# Fitting a nanobody to ribosome-binding factor A

This site on ribosome-binding factor A, from a Cloacimonadota bacterium, poses a mixed chemical problem. Exposed tryptophan and methionine side chains offer greasy surface, while nearby backbone groups and carboxylates need polar partners if they are to give up water. A nanobody must accommodate both.

Every structure and outcome here reflects a prediction model's view of the interface, not a laboratory measurement.

Target sequence: MSSIRIMRLQKELGRLFNAVINNKIRDPRLQWISFSAIKLSSDMQYAKVYFTFMNEKETPESLTKLLTRSSGVFKKEIATAKMMRIIPELTFIYDSVEEEAGKLDKIFAKIEKEKKDY

Starting nanobody: QVQLVESGGGLVQAGGSLTLSCVASGRTFSNLLMGWFRQAPGKEREFVAAINSRGGPTNYADSVKGRFTISRDDAKNTVYLQMNSLKPEETAVYYCAAPSKLRGGFSAKSFDYWGQGTQVTVSS

Computed backbone of the complex, before any changes:
């Protein structure tokens, strides 16, 4: 499978997984998760599923555990959508890079605002 | 860049109702988690309600559950806050807000884009 087709499939899986959170999972602890990237292995038997979230009461560890327990829902939706011949094993990974980048963006936005105000 | 403009504030009697609107302009309203905050005189901004970028999940502060409803209309780039059974202590400037990225909790620190606010005054 070409790299362009793999990248398109990864984007489509991201859209599907975000839709699953909204439509198929009722646990309120999981309702404020966004999947930032999905990376498939070359044989497409494994997928790393990167996520971010907004919730003061939960930790990356607790949400990873909850998402892992919900793997069957995601796999079922992949099968139902007929997106892949082999349904990959899913590993959910907290995406701390987004949190670090967000801190930096706030610093730069504040500096730019202060410059414009003077 | 996202710009947020609130409207619909005003004076209302206790027990009354108001609907606030927030019109978003910019590139990607349908991808934004949207929230409402309020700030009473001499107090910090407090969370009121949020709605997921996909329009399904909502979250409410305990003090407003059952009385306030957040909703969104992606075709109009608008988020609404329906406020019923208003109490005098809900007098505040109400702000529409959005984060640039999901992180943290439902507090003002987690939100990056803010409107100018709209005044709601609830008389007894």
């Amino acid at each position: 499978m070409s790299s362009i087709r793999i990248m398109r499939l990864q984007k489509e899986l991201g859209r599907l997984f975000n839709a699953v959170i909204n439509n198929k999972i009722r646990d309120p602890r999981l309702q404020w998760i966004s999947f930032s990237a999905i990376k498939l292995s070359s044989d497409m038997q494994y997928a790393k599923v990167y996520f971010t979230f907004m919730n003061e009461k939960e930790t990356p560890e607790s949400l990873t555990k909850l998402l892992t327990r919900s793997s069957g829902v995601f796999k079922k939706e992949i099968a139902t959508a007929k997106m892949m011949r082999i349904i990959p094993e899913l590993t959910f990974i907290y995406d701390s890079v987004e949190e670090e980048a967000g801190k930096l963006d706030k610093i730069f936005a504040k500096i730019e605002k202060e410059k414009k105000d003077y | 860049q996202v710009q947020l403009v609130e409207s619909g504030g005003g004076l209302v009697q206790a027990g009354g109702s108001l609907t606030l609107s927030c019109v978003a302009s910019g590139r990607t309203f349908s991808n934004l988690l949207m929230g409402w905050f309020r700030q009473a005189p001499g107090k910090e901004r407090e969370f009121v309600a949020a709605i997921n970028s996909r329009g399904g999940p909502t979250n409410y502060a305990d003090s407003v559950k059952g009385r306030f409803t957040i909703s969104r209309d992606d075709a109009k780039n608008t988020v609404y806050l329906q406020m019923n059974s208003l109490k005098p202590e809900e007098t505040a400037v109400y702000y529409c807000a959005a984060p640039s990225k999901l992180r943290g909790g439902f507090s003002a620190k987690s939100f990056d884009y803010w409107g100018q606010g709209t005044q709601v005054t609830v008389s007894s």

Numbering runs sequentially along each chain, without an antibody scheme. Edited positions always belong to the binder, and each mutant is compared with the baseline, the best design so far.

## CDR3 and the target's strand and acidic patch

The first mutant changes L to V at position 33 and G to R at 104. Binder L33 rests on target W32, and G104 hydrogen-bonds to target N55, backbone to backbone. This mutant should bind more avidly and becomes the baseline. V33 touches target W32 and M54, while R104 lies against target F53 and hydrogen-bonds to the backbones of F53 and E58. Either the valine's fit or the arginine's reach could explain the gain.

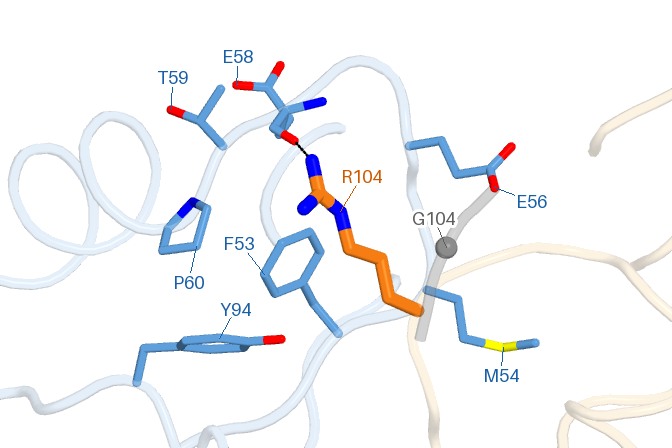
G to R at 104, with the old side chain gray, the new one orange and target residues, including F53, E58 and P60, blue. Throughout, dashed lines are the polar contacts of just the one model drawn; only those that persist from model to model count as bonds in the text.

Next come K to R at position 101 and G to S at 105. K101 forms a salt bridge with target D95, and G105 bonds to the backbone of target M54. The predicted verdict is a gain, and both edits stay. R101 bridges target D95 and E98, S105 meets target E56, and R104 now pairs with target E99. Arginine's broad guanidinium group plausibly suits clustered acids, though serine may contribute.

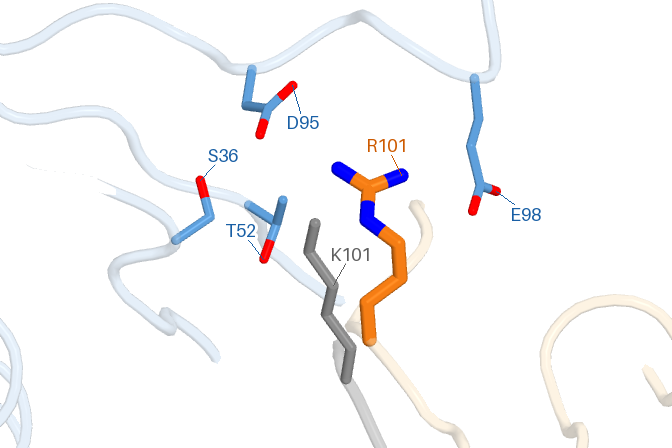
K to R at 101, beside target D95 and E98.

The following mutant combines R to N at position 54 with F to V at 106. R54 touches target N22; F106 covers target W32, M54 and E56 and hydrogen-bonds to E56 through its backbone. Predicted binding is sharply reduced, so the baseline stands. N54 still touches N22, but V106 keeps only M54, and the salt bridges to target E98 and E99 disappear. Valine is probably too small to replace the ring.

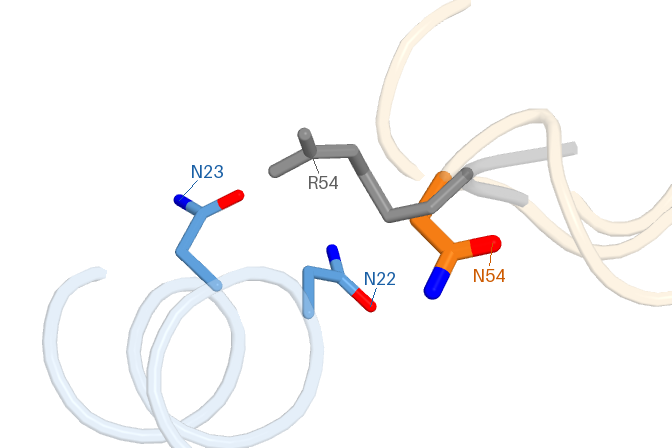
R to N at 54, near target N22 and N23.

## CDR2 and the surface around target W32

Three edits arrive together: N to K at position 52, R to A at 54 and F to Y at 111. N52 touches target W32 and bonds to the backbone of target Q31, R54 touches target N22, and F111 sits on target M54. The edits may make the binder more potent, and all are kept. K52 hydrogen-bonds to target N22 and the Q31 and I33 backbones, A54 has no lasting contact, and Y111 stays on M54. Lysine's longer reach to these acceptors is a likely benefit, and the arginine at 54 appears dispensable.

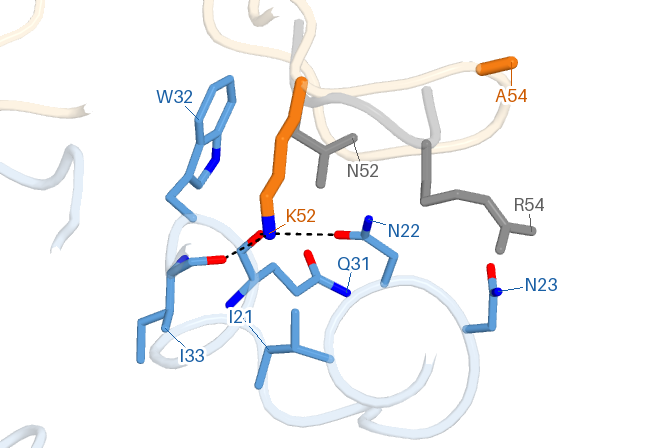
N to K at 52 and R to A at 54, with target N22, Q31, W32 and I33.

Now P becomes L at position 57 and F becomes G at 106. P57 lies against target Q31 and W32, while F106 spans target W32 and M54. Predicted affinity declines steeply, and the baseline holds. The model cannot place this mutant reliably. Glycine removes the ring and loosens the loop, a plausible cause, although leucine may share the blame.

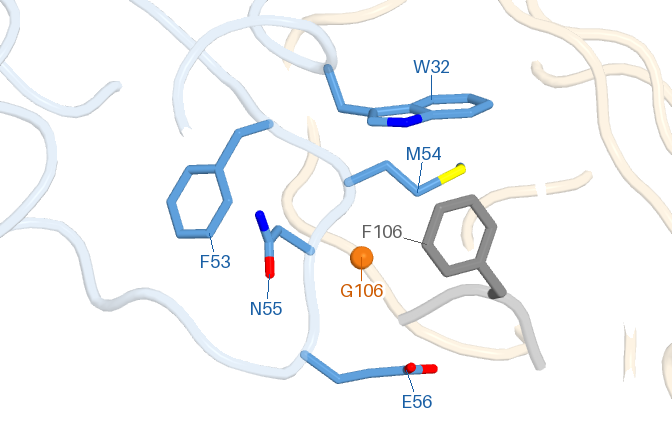
F to G at 106, overlaid on the earlier design's pose beside target W32 and M54.

A single edit follows, P to V at position 57, where proline contacts target Q31 and W32. If it is introduced, the prediction is impaired binding, so it is set aside. Valine keeps both partners, and binder V33 and N59 gain contact with W32. The contacts do not explain the loss; proline's rigidity may matter in this context.

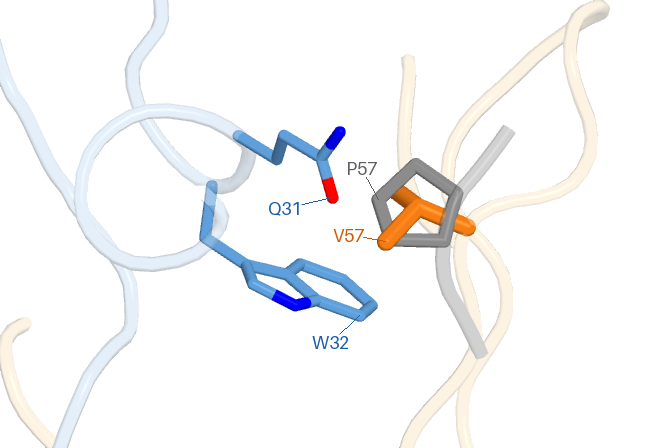
P to V at 57, next to target Q31 and W32.

Another mutant changes N to D at position 59, L to T at 102 and S to A at 105. N59 grazes target W32, L102 lies across target S34, T52, F53 and M54, and S105 hydrogen-bonds to target E56. This mutant should bind far less avidly and is dropped. No dependable arrangement emerges. A smaller, polar threonine may cover the strand surface poorly, but the added charge and missing hydroxyl are also suspects.

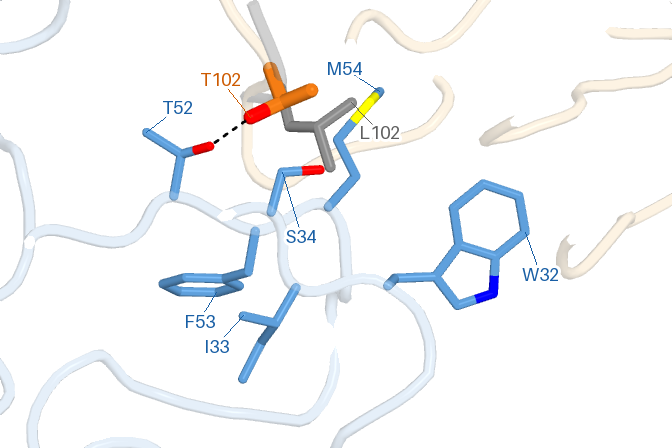
L to T at 102, with target S34, T52, F53 and M54.

The next set is S to L at position 53, P to V at 57, R to G at 104 and Y to F at 111. S53 brushes target N22, P57 meets target Q31 and W32, R104 rests on target F53 and P60, and Y111 touches target M54. The computed verdict is neutral, leaving the baseline in place. L53 finds no regular partner, V57 and F111 keep the old contacts, and G104 bonds to the backbone of target N55. That bond may compensate for the missing arginine, or other edits may mask a cost.

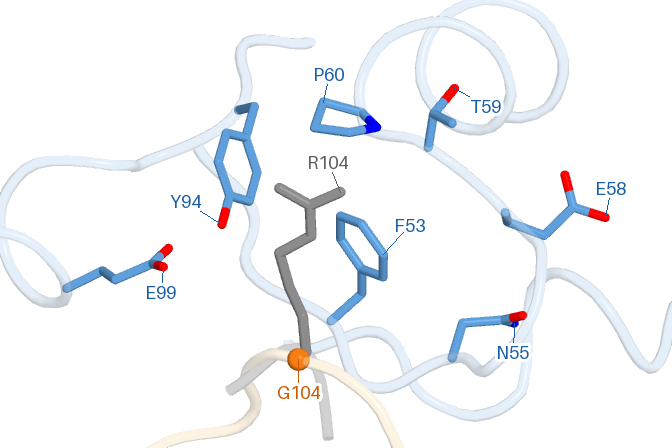
R to G at 104, near target F53, N55 and P60.

Then come G to S at position 55, P to V at 57 and S to G at 107. G55 has no stable contact, P57 touches target Q31 and W32, and S107 skims target E56. Predicted binding is enhanced, and all three carry forward. S55 reaches target N22, V57 keeps proline's partners, G107 remains marginal, and R104 adds target Y94. Since valine alone fares worse, the benefit probably comes from the other edits or the combination.

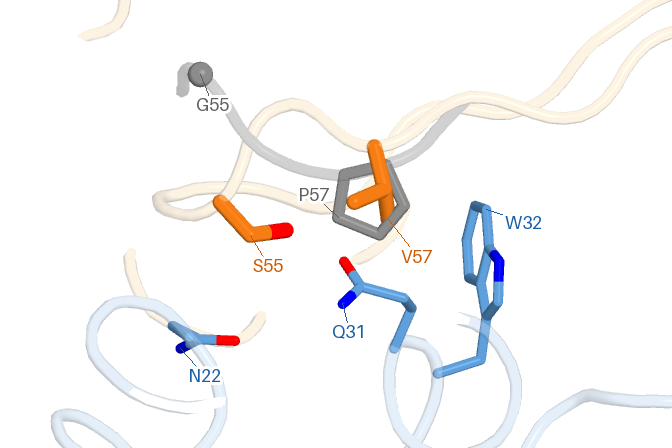
P to V at 57 and G to S at 55, with target N22, Q31 and W32.

## The charged face and the rim

This mutant changes R to G at position 101, R to K at 104 and S to D at 105. R101 engages target D95 and E98, R104 contacts target F53, P60, Y94 and E99, and S105 lightly touches target M54, N55 and E56. The edits may leave the binder far less potent, and none is kept. Its position on the target becomes uncertain. Removing a positive charge and adding a negative one beside an acidic surface probably works against association.

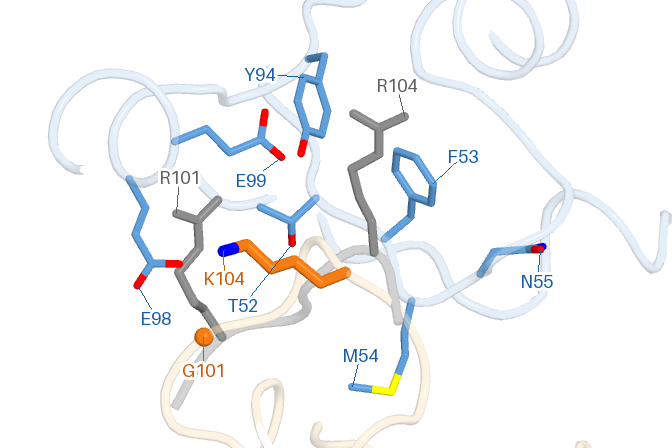
R to K at 104 and R to G at 101, overlaid on the earlier pose with target F53, E98 and E99.

S to L at position 53 now appears alone, replacing a serine with no persistent target contact. Predicted affinity improves, making this the baseline. Leucine has no persistent contact either, so the edit earns the credit without an explanation at the interface. An effect on CDR2's shape is one possibility.

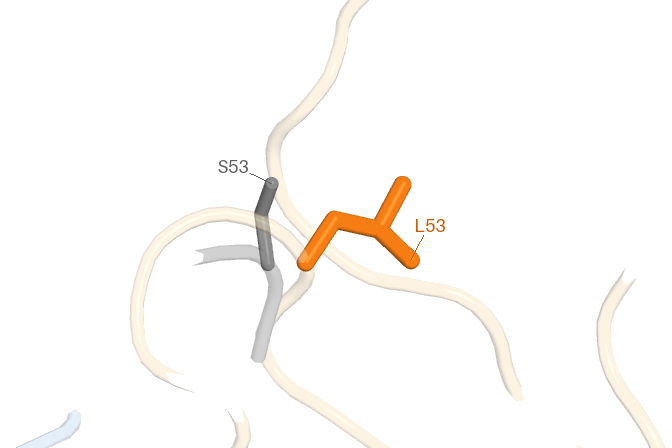
S to L at 53, with no target residue close enough to draw.

## Around target M54 and its neighbors

Y to W at position 111 enlarges a ring that rests on target M54. With this edit, the forecast is essentially no change, and tyrosine stays. W111 touches the same methionine, as binder P99 now does. The smaller ring apparently already covers the useful surface.

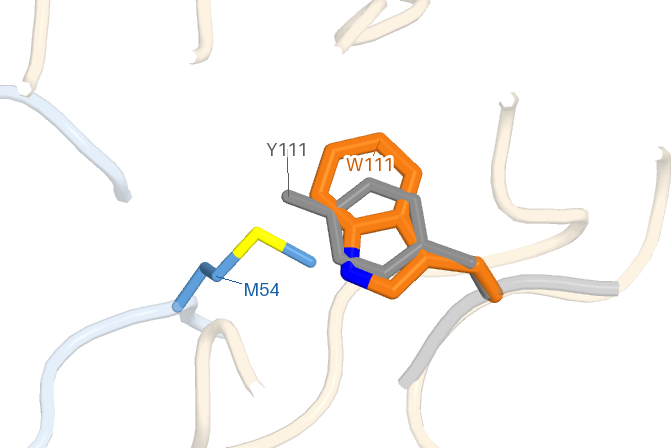
Y to W at 111, beside target M54.

Next, V becomes A at position 57, P becomes A at 99 and R becomes G at 104. V57 contacts target Q31 and W32, P99 grazes target M54, and R104 lies on target F53, P60 and Y94. This mutant should bind about as well as the baseline, which is retained. A57 keeps only W32, A99 remains marginal, and binder R101 loses its salt bridge to target D95. However, G104 bonds to the backbones of target F53 and N55, and binder L102 bonds to target T52 and F53. Backbone pairing may again offset lost side-chain contacts.

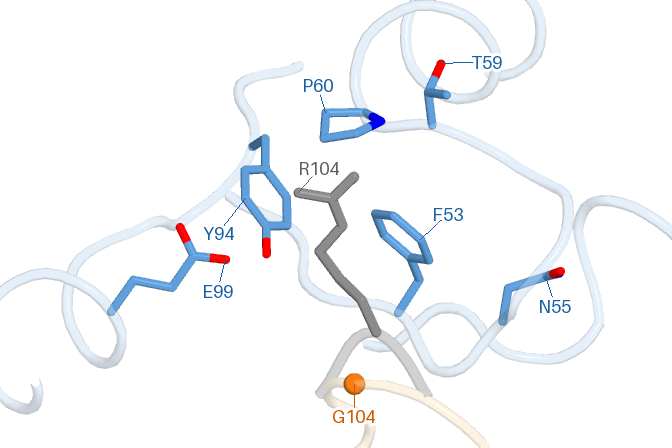
R to G at 104, with target F53, N55, P60 and Y94.

Another combination is S to Q at position 55, P to I at 99, F to G at 106 and G to D at 107. S55 touches target N22, F106 covers target W32 and M54, and P99 and G107 skim target M54 and E56, respectively. The predicted verdict is a heavy loss, and the edits are discarded. No reliable complex is modelled. Losing the ring is again suspect, as is placing aspartate near E56.

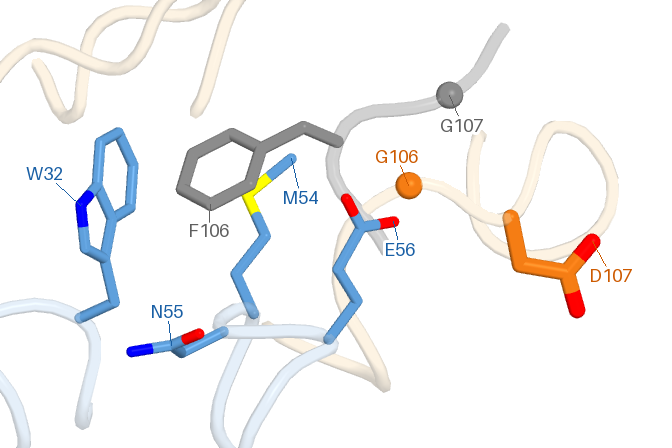
F to G at 106 and G to D at 107, near target W32, M54 and E56.

The following edits are N to S at position 59, S to M at 110 and Y to W at 111. N59 contacts target W32, while Y111 and, faintly, S110 touch target M54. Computed binding falls greatly, so the baseline remains. S59 and W111 keep their partners, M110 has none, and binder A50 leaves W32. These modest shifts hardly explain the drop. Tryptophan alone is neutral, which points toward 59, 110 or the combination.

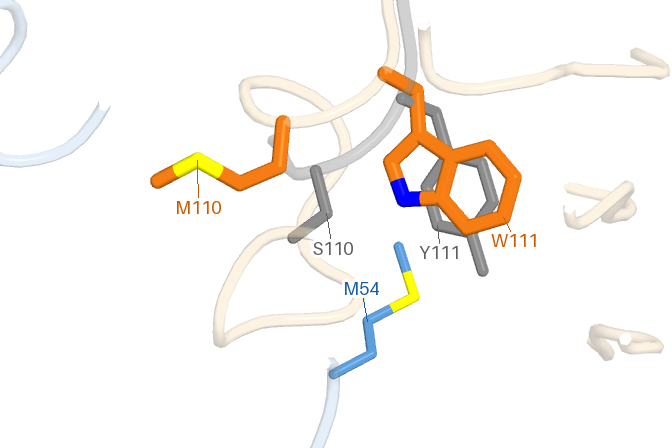
Y to W at 111 and S to M at 110, with target M54.

Now come N to L at position 31, P to A at 99, S to T at 100 and K to E at 109. Of the old residues, only P99 reaches the target, brushing M54. These edits may make the binder more potent, and all are adopted. None of the new residues holds a target contact, although binder R101 gains target T52. The benefit is presumably indirect and cannot be assigned to one edit.

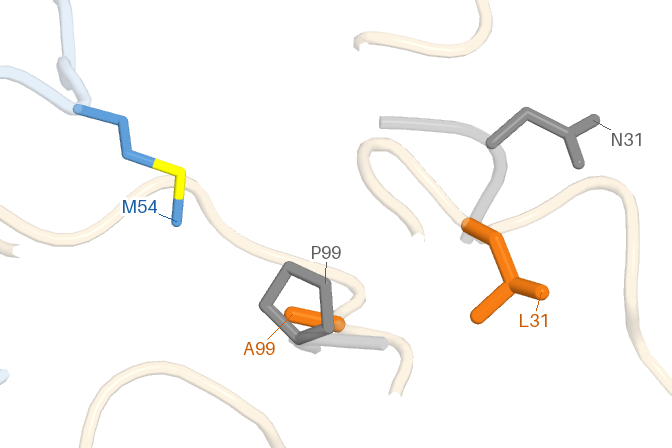
P to A at 99 and N to L at 31, with target M54.

Another mutant changes A to L at position 50, L to F at 102, R to H at 103 and S to N at 105. A50 grazes target W32, L102 spans target I33, S34 and T52 through M54, R103 pairs with target E98, and S105 skims target M54 and E56. Predicted affinity declines markedly, and the baseline stands. L50 and F102 reach W32 and N105 meets E56, but H103 loses the salt bridge, and binder V33 leaves W32 and M54. Added bulk may displace useful packing, while mostly neutral histidine replaces arginine poorly.

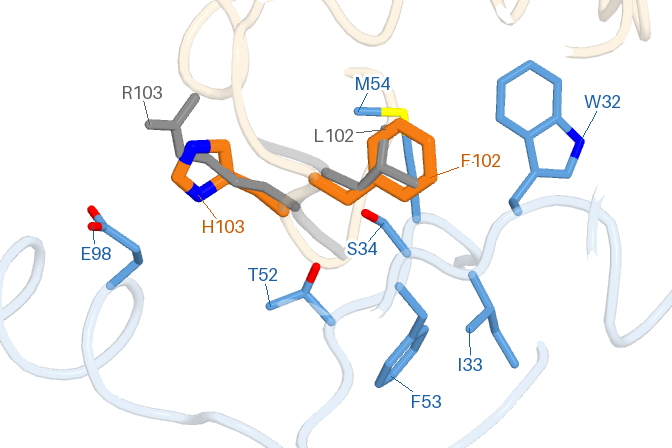
L to F at 102 and R to H at 103, with target W32, F53, M54 and E98.

G to Y at position 107 replaces a residue at the fringe of target E56. If it is introduced, little change in binding is expected, and glycine stays. Tyrosine also only skims E56, while binder S105 gains contact with it. The ring probably finds little surface to bury.

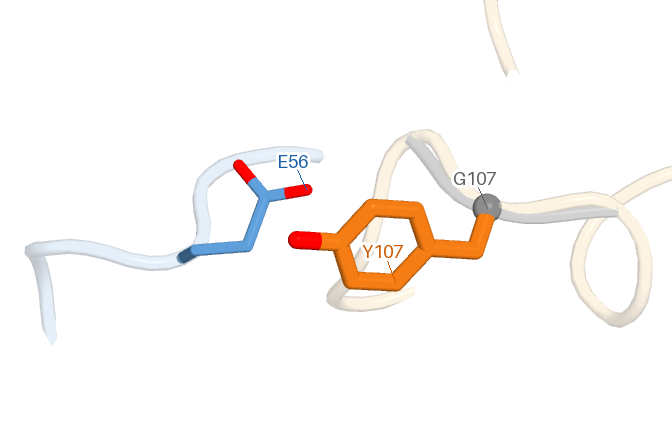
G to Y at 107, near target E56.

## The assembled interface

The best design is the baseline that takes in the edits at 31, 99, 100 and 109. Its interface is modelled confidently, and its predicted binding is far better than the starting nanobody's.

Final nanobody: QVQLVESGGGLVQAGGSLTLSCVASGRTFSLLVMGWFRQAPGKEREFVAAIKLASGVTNYADSVKGRFTISRDDAKNTVYLQMNSLKPEETAVYYCAAATRLRRSFGAESYDYWGQGTQVTVSS

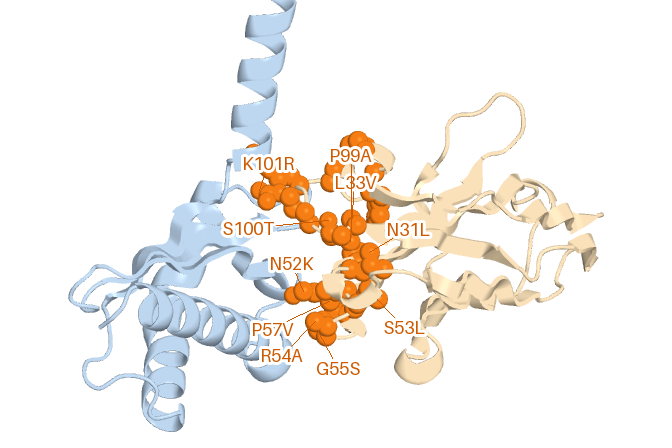
The final complex, target pale blue and binder pale orange, with side chains that differ from the start as orange spheres.

The predictions favor a fitted hydrophobic cover over target W32 and M54: binder V33 and F106 span both, L102 lies along the neighboring strands, and a ring at 111 rests on M54. Beside this cover, they favor a long hydrogen-bond donor, K52, reaching target N22 and nearby backbone, with compact S55, V57 and N59 around it.

For target D95, E98 and E99, the favored partners are arginines at binder positions 101, 103 and 104, although glycine at 104 is tolerated in some combinations. Leucine at 53 helps without a steady contact, whereas extra bulk at 107 or 111 brings no predicted gain.

The predictions argue against shrinking F106, replacing L102, removing the charge at 101 or 103, or putting aspartate near target E56. Each of these warnings comes from mutants with several edits, so it is an inference about the individual position.